Student: The target is the effector binding domain protein of a Streptococcus sobrinus transcriptional regulator: MSLNKDCPAAWEQLFQNYNVQALEELGNGQAYGVCLNLPRQGGINYLAGYQVHDRAKAEELGLTVMEVTSAKYAILPISGPVPDSIRQGFQKAWQEFFPRSIYRHAEGPDLEVYSKQNLSVPNFQMELWFSVTK

The starting antibody Fv is: VH: QVELVQSGAEVKKPGESLKISCKGSGYSVSNSDMGWVRQAPGKGLEWMGIISFYNSYTRYSPSFQGQVTISADKSISTAYLQWSSLKASDTAMYYCATNFFFFFTFWYWGQGTLVTVSS VL: DIALTQPASVSGSPGQSITISCTGTSSDGQEIINVSWYQQHPGKAPKLMIWDASFRRRGVSNRFSGSKSGNTASLTISGLQAEDEADYYCSSLDSNTGDTVFGGGTKLTVL

Tutor: All structures and outcomes here are predictions, so real binding may differ.

Student: With each chain numbered sequentially, H: for heavy, L: for light and no prefix for the target, what does H:p.Trp107Tyr do?

Tutor: It is expected to hurt. In CDR-H3, H:Trp107 rests against target Glu12. With the smaller tyrosine ring, the antibody cannot be placed reliably, so lost contact area is only a possible explanation. The starting design remains the incumbent.

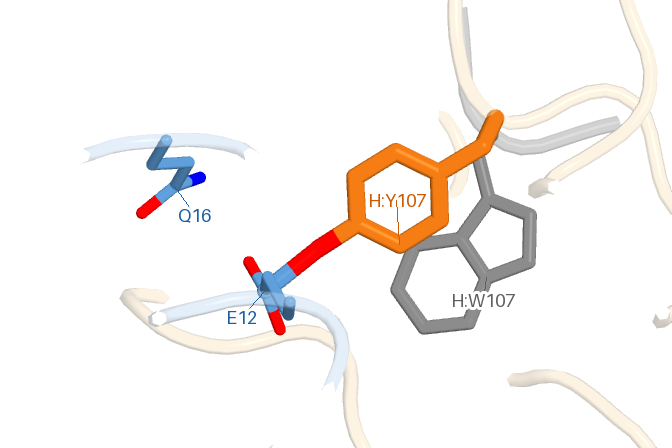
H:p.Trp107Tyr beside target Glu12 and Gln16, with the old side chain gray, the new one orange and target residues blue. These views use one predicted model apiece and draw its polar contacts as dashes; some don't hold up in repeat predictions, and the text doesn't count them.

Student: What about H:p.Asp33Gln together with L:p.Trp51Tyr?

Tutor: The pair is inferior by the score and is dropped. H:Asp33 in CDR-H1 hydrogen-bonds to the backbone of target Leu119 and Ser120 and to the Ser120 side chain, a job that suits a short carboxylate. Framework residue L:Trp51 lies against target Pro8 and Pro83. The variant has no dependable binding geometry, and this round cannot divide the blame.

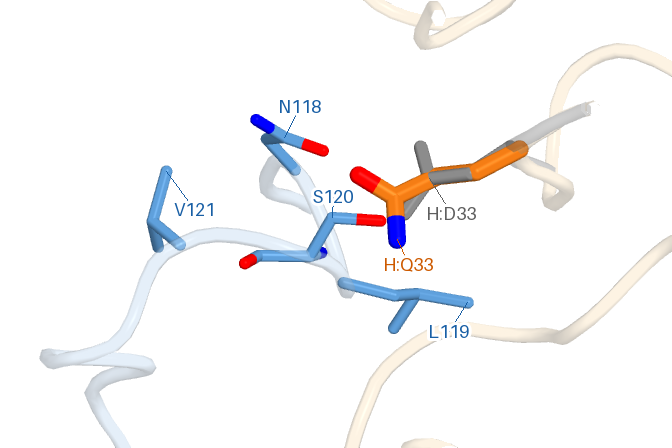
H:p.Asp33Gln, laid onto the incumbent's pose, with target Asn118, Leu119, Ser120 and Val121.

Student: How do H:p.Phe100Val and H:p.Phe101Ile fare?

Tutor: Together they are expected to hurt badly, so the incumbent stays. Both CDR-H3 phenylalanines touch target Phe15, and H:Phe101 also meets Trp11. Valine and isoleucine are still hydrophobic, but these short, branched side chains probably cover an aromatic patch less well than rings do. Their own contacts are too uncertain to describe.

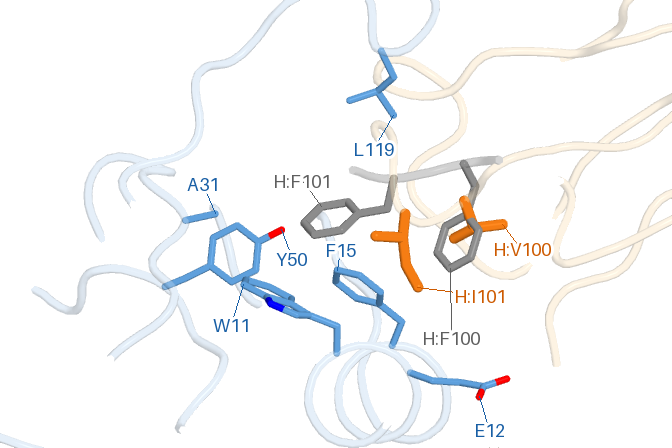
H:p.Phe100Val and H:p.Phe101Ile, laid onto the incumbent's pose, with target Trp11, Glu12, Phe15, Ala31, Tyr50 and Leu119.

Student: And L:p.Trp51Tyr by itself?

Tutor: It is inferior by the score, so tryptophan stays. Proline rings sit well on aromatic faces, and the broad indole may span target Pro8 and Pro83 better than tyrosine can, although no trustworthy complex confirms that. This change is therefore costly alone, while the separate effect of H:p.Asp33Gln remains unknown.

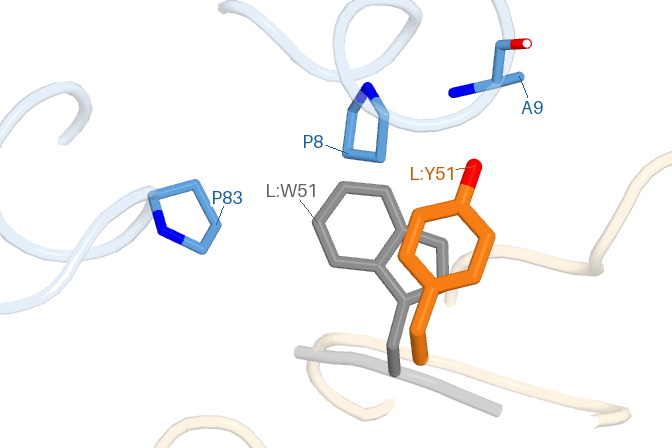
L:p.Trp51Tyr near target Pro8, Ala9 and Pro83.

Student: What comes of H:p.Asn99Arg with L:p.Phe55Tyr?

Tutor: This combination is expected to hurt and is not kept. H:Asn99 in CDR-H3 only grazes target Leu119 and Ser120, while L:Phe55 in CDR-L2 leans on Leu3, Lys5 and Pro8. Arginine might crowd the first site, or a hydroxyl might disturb the second, but the variant's placement is too doubtful to say.

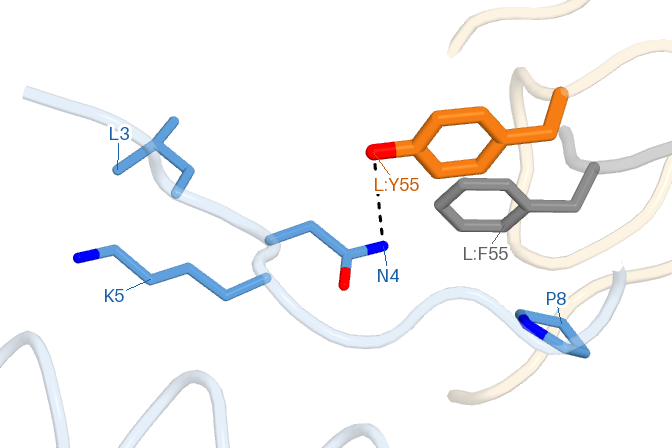
L:p.Phe55Tyr with target Leu3, Asn4, Lys5 and Pro8.

Student: How does H:p.Phe106Leu compare?

Tutor: It is superior by the score and becomes the incumbent. Neither side chain at this CDR-H3 position keeps steady contact with the target, so the effect looks indirect, perhaps through how the loop settles. Target Glu12 gains a hydrogen bond from H:Tyr108 and contact with H:Phe100, while losing H:Trp107. H:Arg59 gains a hydrogen bond to the target Ser120 backbone. In exchange, H:Asn31 loses its bond to target Glu24, and H:Tyr54 leaves Gln117.

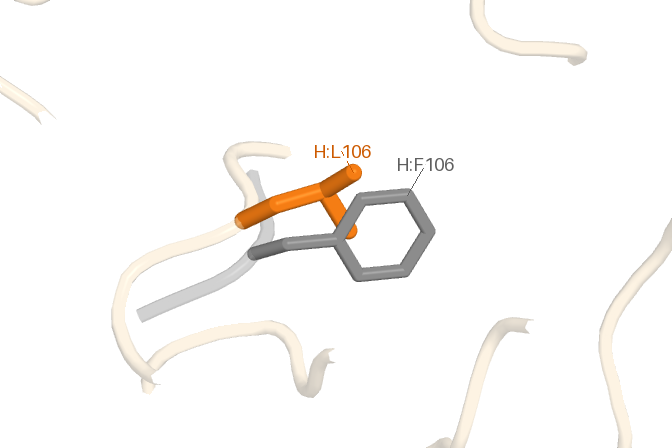
H:p.Phe106Leu, with no target residue close enough to draw.

Student: What does L:p.Ser95Val do?

Tutor: It is about level by the score, so serine stays. Both residues merely brush target Pro122 from CDR-L3, which may leave valine little surface to bury. The bond from H:Arg59 to target Ser120 disappears without evident cost.

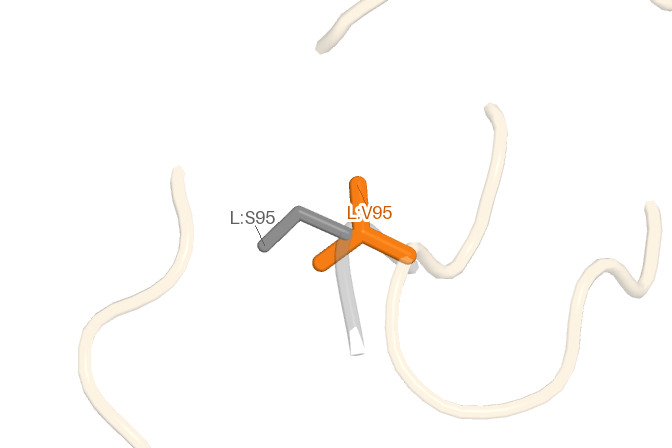
L:p.Ser95Val, with no target residue near enough to show.

Student: And H:p.Phe103Trp combined with L:p.Arg58Gln?

Tutor: They are expected to make little difference, and neither is carried forward. In CDR-H3, tryptophan touches the same target residues as phenylalanine: Cys7, Pro8, Val82 and Pro83. That hydrophobic patch seems to accept either ring. In CDR-L2, glutamine gives up the arginine's faint contact with target Glu12 and Gln16. L:Trp51 also loses target Pro83, so small effects could be cancelling.

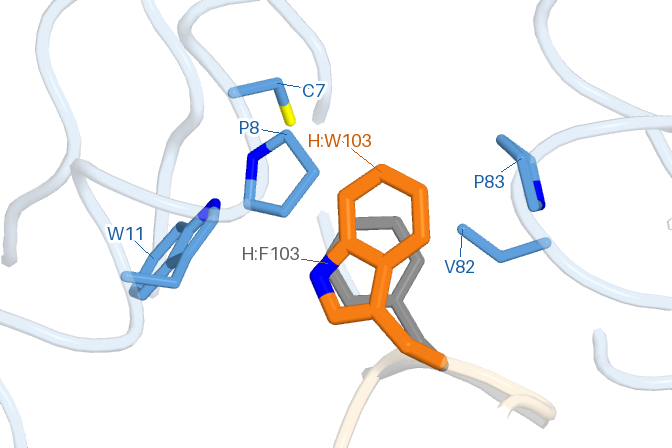
H:p.Phe103Trp among target Cys7, Pro8, Trp11, Val82 and Pro83.

Student: What happens with H:p.Arg59Ser and L:p.Asn34Thr?

Tutor: The result is far inferior by the score and is discarded. H:Arg59 in CDR-H2 hydrogen-bonds to the target backbone at Ser120, and L:Asn34 in CDR-L1 does so at Val82. The variant yields no convincing complex. Since the arginine's bond vanishes harmlessly in the L:p.Ser95Val round, suspicion falls on threonine, which may not reach as far as the asparagine amide. Neither change is tested alone, however.

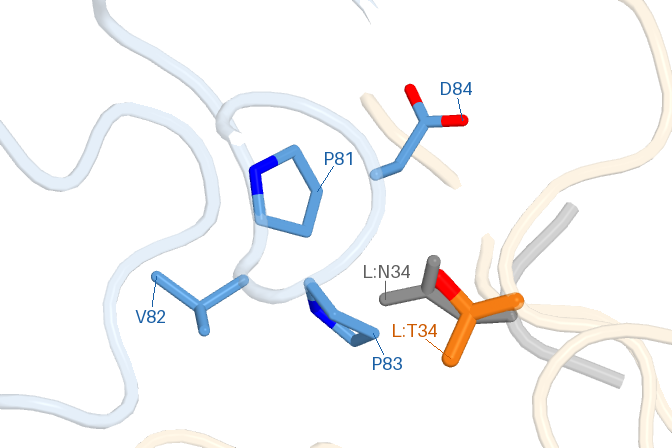
L:p.Asn34Thr beside target Pro81, Val82, Pro83 and Asp84.

Student: What about H:p.Phe104Pro?

Tutor: It roughly ties with the incumbent and is not adopted. H:Phe104 in CDR-H3 contacts target Pro81, Leu119, Ser120 and Val121, and its backbone hydrogen-bonds to that of Val82. Proline loses that bond and only skims Pro81, Val82 and Leu119. New contacts may compensate: H:Asn99 meets target Leu119, and H:Trp107 returns to Glu12.

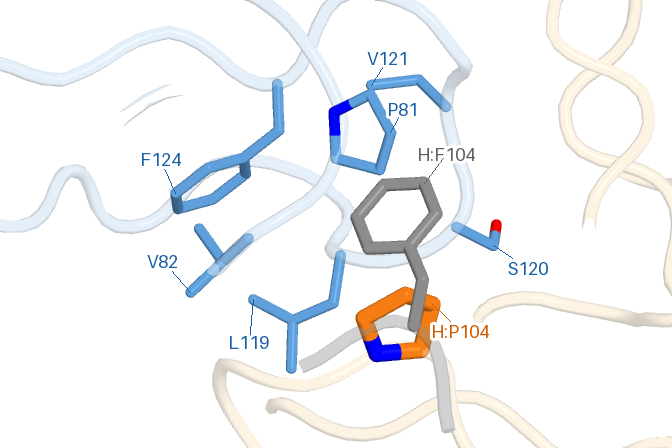
H:p.Phe104Pro with target Pro81, Val82, Leu119, Ser120, Val121 and Phe124.

Student: How does H:p.Tyr27Val fare?

Tutor: It is expected to be about neutral, so the incumbent holds. In CDR-H1, the tyrosine has no consistent target contact, whereas valine lies along target Phe15, Gln16, Asn17 and Tyr18. H:Asn55 also gains a hydrogen bond to target Asn118. The contacts do not explain why these additions bring no advantage.

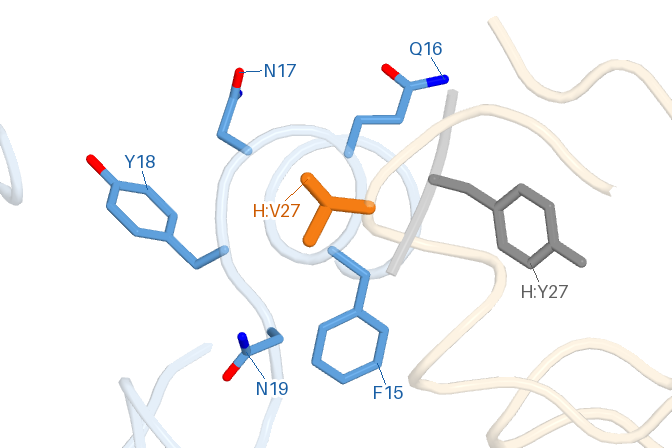
H:p.Tyr27Val, with the old binder laid onto the new pose, beside target Phe15, Gln16, Asn17, Tyr18 and Asn19.

Student: And L:p.Ile33Lys?

Tutor: That is expected to hurt greatly, and isoleucine stays. L:Ile33 in CDR-L1 sits against target Asp84. A lysine there might seem to offer a salt bridge, yet the variant has no reliable docked arrangement. Perhaps the compact hydrophobic side chain supplies a fit that a long, charged one cannot.

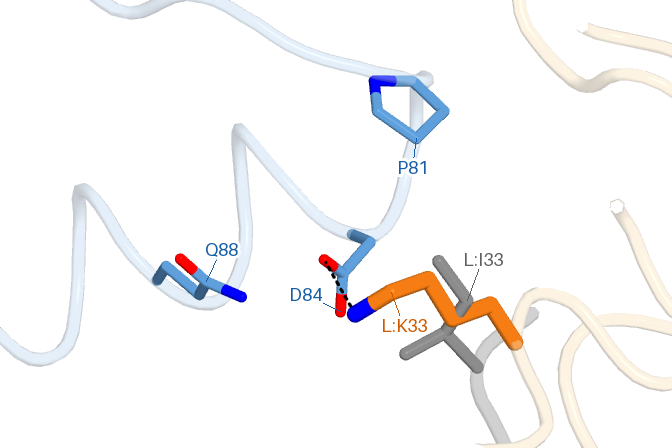
L:p.Ile33Lys near target Pro81, Asp84 and Gln88.

Student: What do H:p.Phe102Pro and H:p.Trp107Tyr do together?

Tutor: They are expected to help, and both enter the incumbent. H:Phe102 in CDR-H3 touches target Trp11, Ala31, Tyr114 and Leu119. Proline keeps Trp11 and Tyr114 and adds Val82, while neighboring H:Phe101 picks up Ala31 and Tyr114, apparently using the vacated space. H:Trp107, by now against target Pro8, gives way to a tyrosine that touches and hydrogen-bonds to Glu12. Meanwhile H:Arg59 loses target Ser120, H:Phe104 loses Val121, and L:Phe55 loses Lys5.

The same tyrosine is unfavorable alone in the starting design, so either its surroundings now suit it or the proline outweighs it. Neither change can take sole credit.

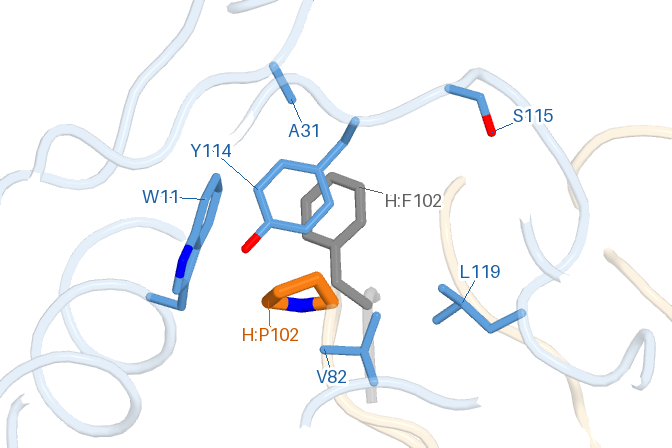
H:p.Phe102Pro among target Trp11, Ala31, Val82, Tyr114, Ser115 and Leu119.

Student: What does H:p.Phe104Pro do on this incumbent?

Tutor: It is far superior by the score and is kept. Here the phenylalanine rests on just target Leu119 and Ser120, and proline lightly touches those along with Pro81 and Val82. H:Asn99 gains a hydrogen bond to target Ser120, while H:Phe103 loses Cys7. These contacts hardly explain so large a gain. The ring may now have less to lose, and proline may stabilize a loop shape available with H:Pro102 and H:Tyr107, which would fit its neutral result without them.

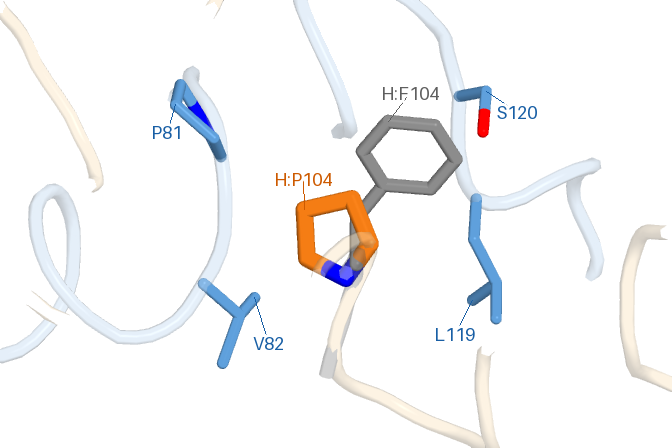
H:p.Phe104Pro beside target Pro81, Val82, Leu119 and Ser120.

Student: Which design ranks highest overall?

Tutor: The one carrying H:p.Phe102Pro, H:p.Phe104Pro, H:p.Phe106Leu and H:p.Trp107Tyr, which has a confidently predicted interface and is far superior to the start by the score: VH: QVELVQSGAEVKKPGESLKISCKGSGYSVSNSDMGWVRQAPGKGLEWMGIISFYNSYTRYSPSFQGQVTISADKSISTAYLQWSSLKASDTAMYYCATNFFPFPTLYYWGQGTLVTVSS VL: DIALTQPASVSGSPGQSITISCTGTSSDGQEIINVSWYQQHPGKAPKLMIWDASFRRRGVSNRFSGSKSGNTASLTISGLQAEDEADYYCSSLDSNTGDTVFGGGTKLTVL

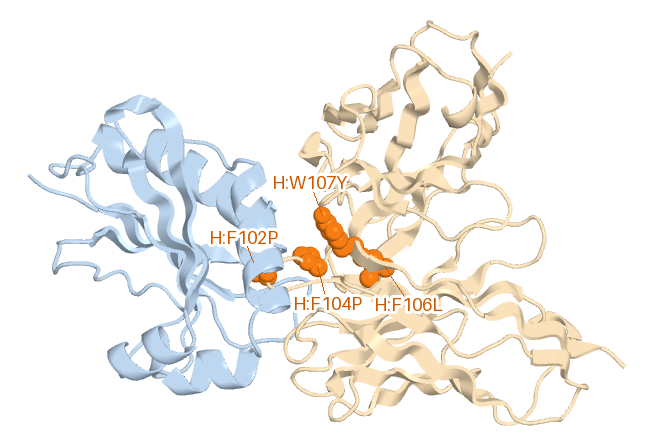
The whole final complex, with the target pale blue, the binder pale orange and side chains that differ from the start as orange spheres.

Student: So what does this target want from a binder?

Tutor: The predictions favor aromatic rings at H:100, H:101 and H:103 around target Trp11 and its hydrophobic neighbors, and tryptophan at L:51 across Pro8 and Pro83. Elsewhere in CDR-H3 they favor less bulk: leucine at H:106, and prolines at H:102 and H:104 alongside H:Tyr107, which joins H:Tyr108 at target Glu12.

The favored design also keeps polar anchors: H:Asp33 on the target backbone at Leu119 and Ser120, H:Asn99 on Ser120, L:Asn34 on the Val82 backbone, and L:Asp52 in a salt bridge with Arg87.

The predictions argue against replacing both H:Phe100 and H:Phe101 with small branched residues, shrinking L:Trp51 to tyrosine, or putting lysine in place of L:Ile33. Changes to H:Asp33, H:Asn99 and L:Asn34 also look risky, though that evidence comes only from pairs. Within CDR-H3, a change's predicted value depends on its neighbors, so judge it in the loop that will carry it.